# Swapping side chains on a minibinder against a DUF306 protein

The binder covers a face of β-strands on a DUF306 domain-containing protein from Alphaproteobacteria. Small and hydrophobic side chains share this surface with polar groups and several arginines. Every structure and binding effect here is computed, not measured.

Target sequence: MRAFLIAAAAMATCITSASAQSRDAFEGTWAFQTSSYGTEQVGAIMSGAAVISRARGGRYTIRLISNERLVNRETGESAFLTARQACTGENSDGQFTISCQMAEPLEGYEADNFVLQQGETDQLVGVLSSNTSSQVTFSRLR

Starting binder, 68 residues: EELYEFFRERLEEFREYFPEDYEMMLAYLEYLFSRNFSPEEREFVEEFFSHFFSAFGLDFEEFARRFR

In silico complex, binder last:
Amino acid sequence: MRAFLIAAAAMATCITSASAQSRDAFEGTWAFQTSSYGTEQVGAIMSGAAVISRARGGRYTIRLISNERLVNRETGESAFLTARQACTGENSDGQFTISCQMAEPLEGYEADNFVLQQGETDQLVGVLSSNTSSQVTFSRLR
Amino acid sequence: EELYEFFRERLEEFREYFPEDYEMMLAYLEYLFSRNFSPEEREFVEEFFSHFFSAFGLDFEEFARRFR
């Protein structure tokens, strides 16, 4: 039973149960994972979670925690980089752009950016855009 | 199942260290354990949460010791 996100009519956050389709397409709690990226020597995959909150004018505030797993392709040794990032999101004609800053400095780590659009239900798809680019999928948790 | 409860209890026990991130981390934990669970996925979950706690200055080795 979905008690919290009861759909709304013209009143935006309508409390009636007439429809459950008033959920913002981007607001929510999300899990994400990229496809593999990196160099011939070092492979990487990033995954984590984000909370996206609606602000004004098609803008959003986002808290994001990521874990980048690095693997030496020759030896199989792995390492992890955990980053807390504070981000802003903007919806422009269905393209959702996330721009992040480090919430806590991590030497040598540059904050991540994403360019997403709606995919299947409760899914955002697009690219992680930083030093390299990789496909990414966000799956809604809440 | 025991792994889930272990991490859930740790998230709640140390909630005051990450009050703004608690709900997100709890949701993520529930997501991870709602899927089929392979040995590789178990190792990933242990590493992810250990590094998460380490980002707040909590003892990584203590958590690993308790679970072994």

The binder's second helix lies across the target's Ala31, Gly48, Ala49, Ile65 and Leu141, and its acidic side chains pair with Arg63, Arg84 and Arg142. The third helix reaches the target's Asn67 and Phe80. All swaps are in the binder, and each round builds on the running best, initially the starting design.

## Round 1: Gln20, Phe21, His31 and Tyr56

Glutamine in place of Glu20, phenylalanine in place of Asp21, histidine in place of Tyr31 and tyrosine in place of Phe56 bring a large predicted loss in complex formation. No reliable binding arrangement emerges. Asp21's salt bridges to the target's Arg63 and Arg84, and Tyr31's cover over its Ala31 and Leu141, are plausible casualties, but the swaps cannot be separated.

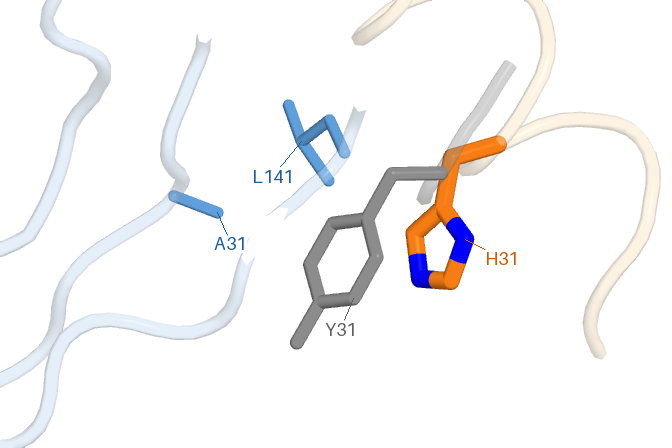
Histidine in place of Tyr31, overlaid on the earlier pose near target Ala31 and Leu141, with the old side chain gray, the new one orange and target residues blue. Each close-up shows one of several predicted models, with close polar atoms joined by dashes; the discussion ignores those that don't recur across predictions.

## Round 2: Trp48

Engineered into the running best, tryptophan in place of Phe48 greatly tightens predicted binding. Phenylalanine rests against the target's Asn67. Tryptophan also reaches Ser47 and Gly48, hydrogen-bonds to Ser47 and makes a backbone hydrogen bond with Asn67. Its broad ring probably suits the room left by glycine, while its NH offers a donor that phenylalanine lacks. This becomes the running best.

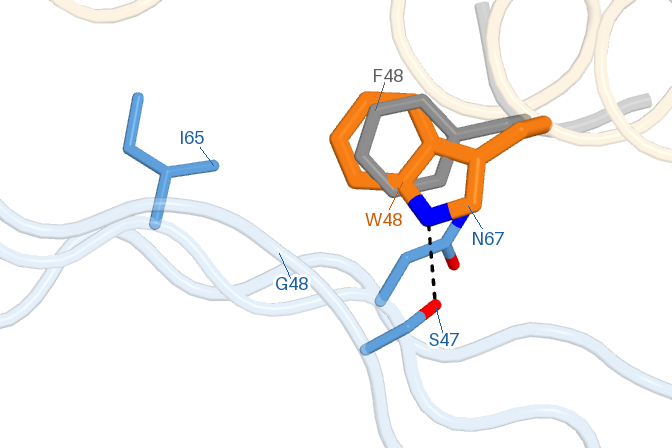
Tryptophan in place of Phe48 beside target Ser47, Gly48, Ile65 and Asn67, with the old binder overlaid on the new pose.

## Round 3: Pro37 and Ser55

With proline in place of Phe37 and serine in place of Ala55, predicted affinity rises. Position 37 sits in a loop, without lasting target contact in either form. Serine keeps alanine's contact with the target's Thr82 and adds a hydrogen bond to Arg84. The binder's Trp48 gains a bond to the target's Ser47 backbone, although Glu20 and Asp21 lose salt bridges to its Arg63 and Arg84, respectively. The new hydroxyl may help, but so may a stiffer loop. Both swaps carry forward.

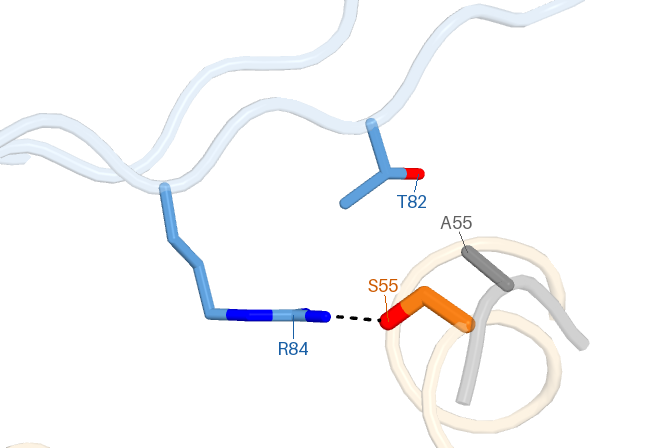
Serine in place of Ala55 beside target Thr82 and Arg84.

## Round 4: Val20 and Gln47

The change is valine in place of Glu20 and glutamine in place of Glu47. The predicted hold is far looser, with no dependable pose. In the running best, Glu20 has a backbone hydrogen bond with the target's Arg63, while Glu47 pairs with Arg69 and touches Phe80. Two negative charges go together, so this round cannot single out either.

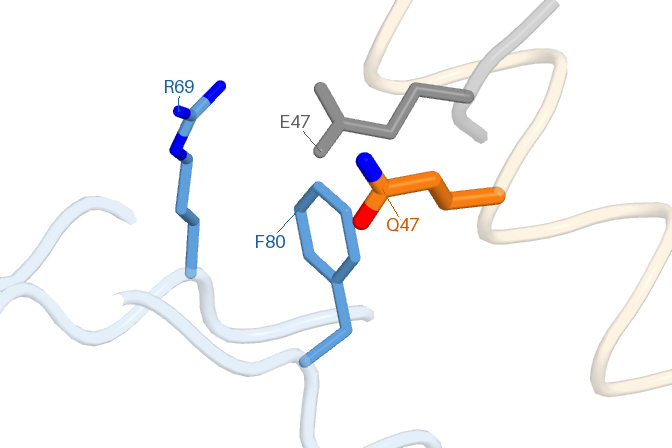
Glutamine in place of Glu47 near target Arg69 and Phe80.

## Round 5: Thr48 and Asn55

Against the target, the variant with threonine in place of Trp48 and asparagine in place of Ser55 is predicted to perform far worse than the running best. Threonine hydrogen-bonds to the target's Asn67 but gives up Ser47 and Gly48, presumably for lack of reach. Asparagine only grazes the target's Arg84 and Glu104, losing serine's hydrogen bond and its Thr82 contact. Either loss could matter.

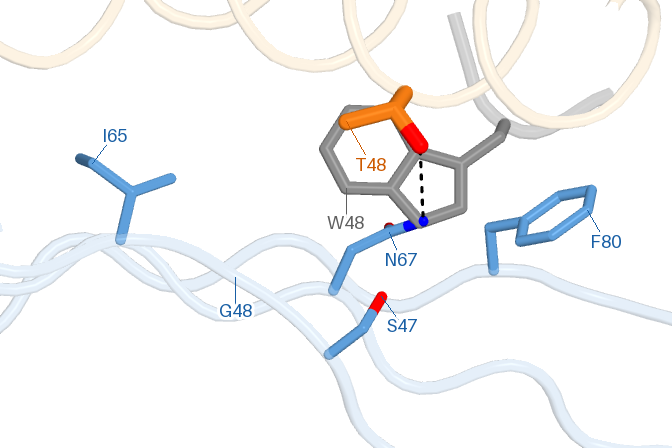
Threonine in place of Trp48 among target Ser47, Gly48, Ile65, Asn67 and Phe80.

## Round 6: Val50 and Tyr56

The binder with valine in place of Ser50 and tyrosine in place of Phe56 is predicted to grip about as tightly as the running best. Neither residue at position 50 engages the target steadily. Tyrosine lies against the target's Arg84 as phenylalanine does, suggesting that either ring serves. Neither swap is kept.

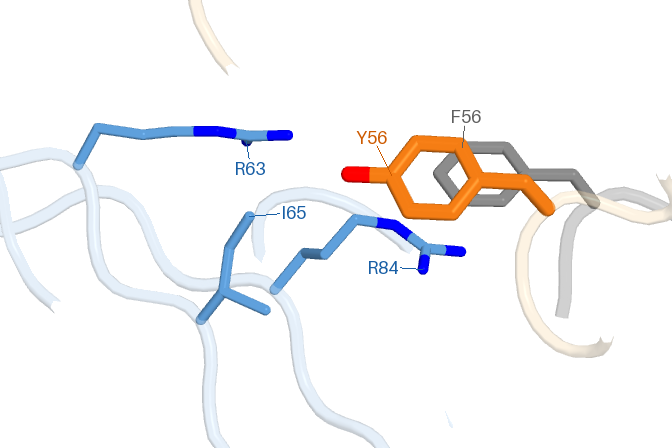
Tyrosine in place of Phe56 near target Arg63, Ile65 and Arg84.

## Round 7: Leu25 and Pro47

Leucine in place of Met25 and proline in place of Glu47 yield a predicted loss in complex formation. Leucine preserves the contact with the target's Ile65. Proline still meets the target's Phe80 but cannot pair with Arg69. Lacking a backbone NH, it may also distort the third helix, though its effect is not isolated.

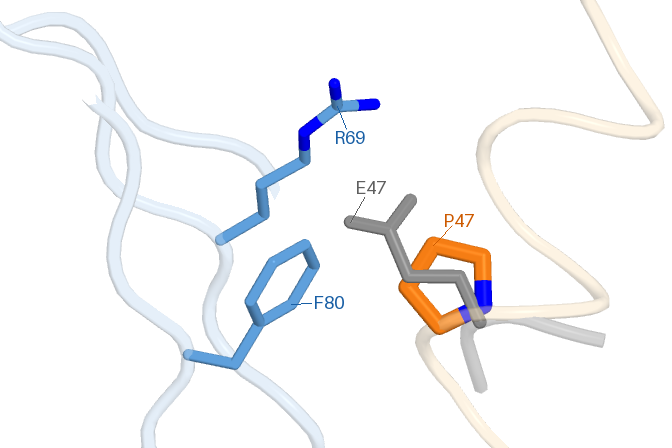
Proline in place of Glu47 beside target Arg69 and Phe80.

## Round 8: Tyr30

Introduced into the running best, tyrosine in place of Glu30 greatly loosens predicted binding. The glutamate, on the second helix, forms a salt bridge with the target's Arg142, whereas the variant finds no trustworthy pose. This lone swap suggests that the charge pair helps position the helix, although the ring's bulk could also interfere.

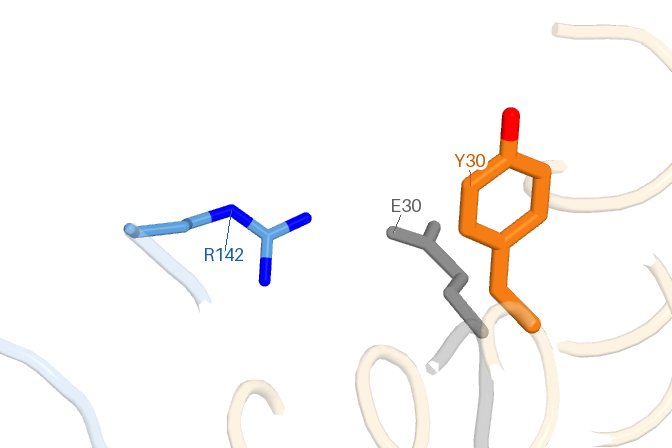
Tyrosine in place of Glu30, overlaid on the earlier pose beside target Arg142.

## Round 9: Phe28, Gln30, Pro31 and Gly55

With phenylalanine in place of Tyr28, glutamine in place of Glu30, proline in place of Tyr31 and glycine in place of Ser55, predicted affinity falls sharply. The model cannot place the binder with confidence. The swaps remove the groups that bond to the target's Arg142 and Arg84, and alter both rings over its Ala31. Proline and glycine also tend to destabilize helices, leaving several possible causes.

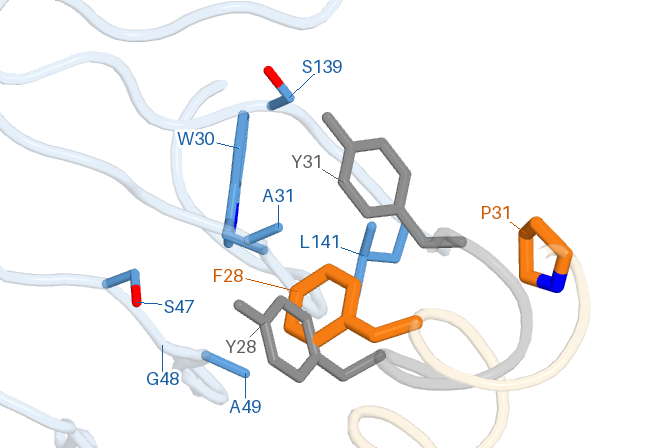
Phenylalanine in place of Tyr28 and proline in place of Tyr31, overlaid on the earlier pose near target Ala31, Gly48, Ala49 and Leu141.

## Round 10: Lys47

The change is lysine in place of Glu47, and the predicted hold is neither clearly tighter nor looser. The salt bridge to the target's Arg69 disappears, while contact with Phe80 remains. Tolerance of a reversed charge implies that this bridge contributes little. It also shifts suspicion in round 4 toward Val20, and in round 7 away from the lost charge. Glu47 stays.

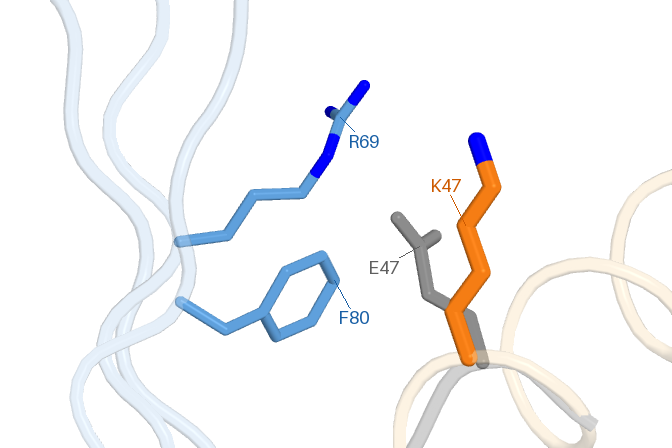
Lysine in place of Glu47 beside target Arg69 and Phe80.

## Round 11: Asp20 and Leu31

The variant with aspartate in place of Glu20 and leucine in place of Tyr31 is predicted to perform far worse than the running best, and its placement is uncertain. Aspartate keeps the charge near the target's Arg63 but shortens the reach. Leucine offers no flat ring to cover the target's Ala31 and Leu141. Preserving charge and hydrophobicity appears insufficient for this pair.

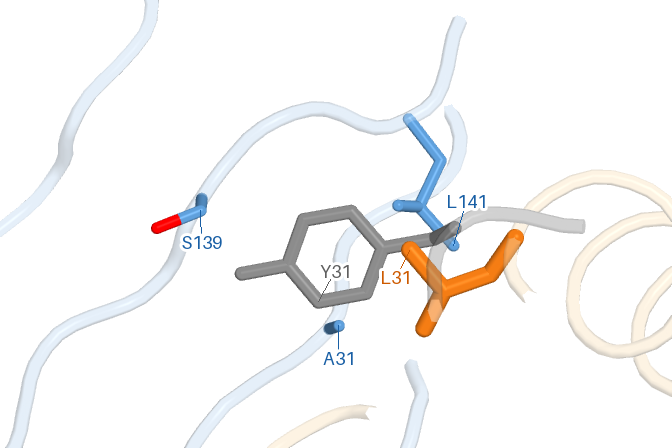
Leucine in place of Tyr31 near target Ala31, Ser139 and Leu141.

## Round 12: Phe51

The binder with phenylalanine in place of His51 is predicted to grip far less tightly. Both rings contact the target's Phe80, but the binder's Trp48, a helical turn away, loses its hydrogen bond to the target's Ser47 backbone. The larger, nonpolar ring may disturb that fit, though the contacts hardly explain so large a drop.

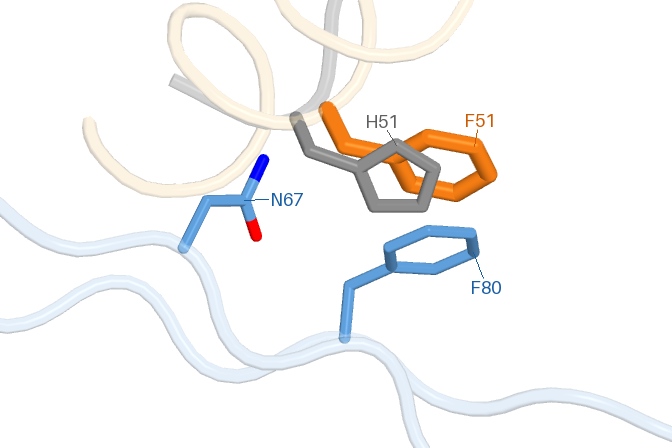
Phenylalanine in place of His51 near target Asn67 and Phe80, with the old binder overlaid on the new pose.

## Round 13: Leu20, Glu21, Asp47 and Asp55

Leucine in place of Glu20, glutamate in place of Asp21, aspartate in place of Glu47 and aspartate in place of Ser55 give a large predicted loss in complex formation. No convincing pose remains. Both residues bonded to the target's Arg63 change together, along with the partners of its Arg69 and Arg84. Position 20 is again a suspect, but only one of several.

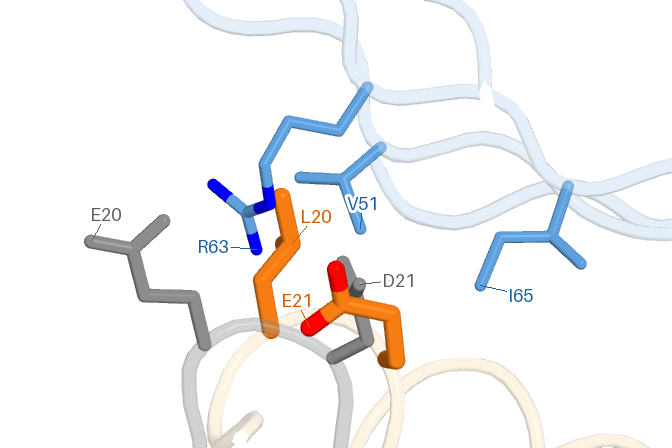
Glutamate in place of Asp21 and leucine in place of Glu20, overlaid on the earlier pose near target Val51, Arg63 and Ile65.

## Round 14: Ile25, Tyr44, Ile45 and Tyr56

Built into the running best, isoleucine in place of Met25, tyrosine in place of Phe44, isoleucine in place of Val45 and tyrosine in place of Phe56 tighten predicted binding. Where Phe44 only brushes the target's Ser47, tyrosine hydrogen-bonds to it and settles against Arg69 and Phe80. Ile25 and Tyr56 retain contacts with the target's Ile65 and Arg84, respectively, and position 45 stays out of steady contact. The binder's Glu20 regains its salt bridge to the target's Arg63. Tyr44's hydroxyl is a plausible contributor, though never tested alone. All four swaps carry forward.

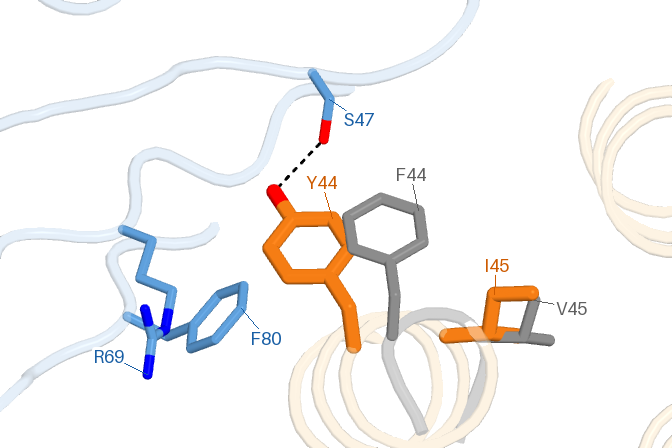
Tyrosine in place of Phe44 and isoleucine in place of Val45, with target Ser47, Arg69 and Phe80.

## Round 15: Arg28

With arginine in place of Tyr28, predicted affinity falls steeply. Tyrosine spans the target's Ala31, Gly48 and Ala49, while arginine keeps only Gly48. The binder's Met24, Tyr31 and Tyr44 also lose contacts. A flexible, charged chain probably fits this low, nonpolar patch less well than a flat ring.

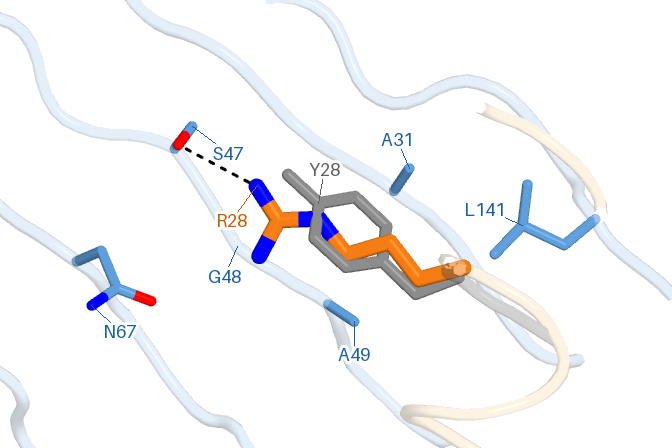
Arginine in place of Tyr28 near target Ala31, Gly48 and Ala49.

## Round 16: Asp47

The change is aspartate in place of Glu47, and the predicted hold stays about the same. The shorter acid keeps the target's Phe80 but loses the salt bridge to Arg69, again suggesting that this pairing is dispensable. The swap is not kept.

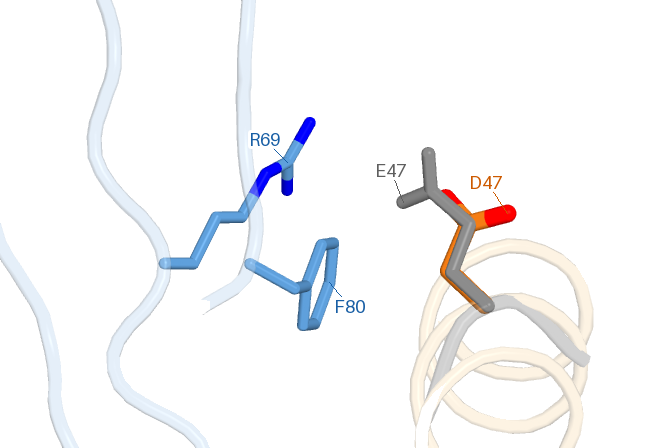
Aspartate in place of Glu47 beside target Arg69 and Phe80.

## What the target wants from a binder

The best design overall comes from round 14. It carries Ile25, Pro37, Tyr44, Ile45, Trp48, Ser55 and Tyr56, has a confidently modelled interface and is predicted to bind far better than the start.

Final binder: EELYEFFRERLEEFREYFPEDYEMILAYLEYLFSRNPSPEEREYIEEWFSHFFSSYGLDFEEFARRFR

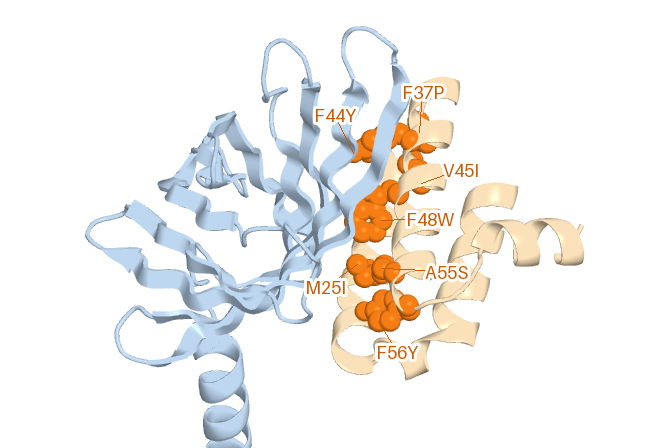
The final complex, with the target pale blue, the binder pale orange and side chains that differ from the start as orange spheres.

The predictions favor broad rings over the target's small residues. Single swaps support Trp48 against the target's Ser47, Gly48 and Asn67, and Tyr28 over its Ala31, Gly48 and Ala49. They also support Glu30 opposite the target's Arg142, and histidine over phenylalanine at position 51, beside its Phe80.

Evidence from combined swaps more tentatively favors Tyr44 and Ser55 as hydrogen-bond partners for the target's Ser47 and Arg84, Tyr31 over its Leu141, and Glu20 and Asp21 facing its Arg63. The binder's Met24, Ile25 and Phe52 supply hydrophobic cover for the target's Ile65. Position 47 accepts either charge, and position 56 either phenylalanine or tyrosine.

The predictions argue against arginine at 28, tyrosine at 30 and phenylalanine at 51. Less directly, they discourage shrinking Trp48, replacing Glu20 or Tyr31, and putting proline within the contacting helices.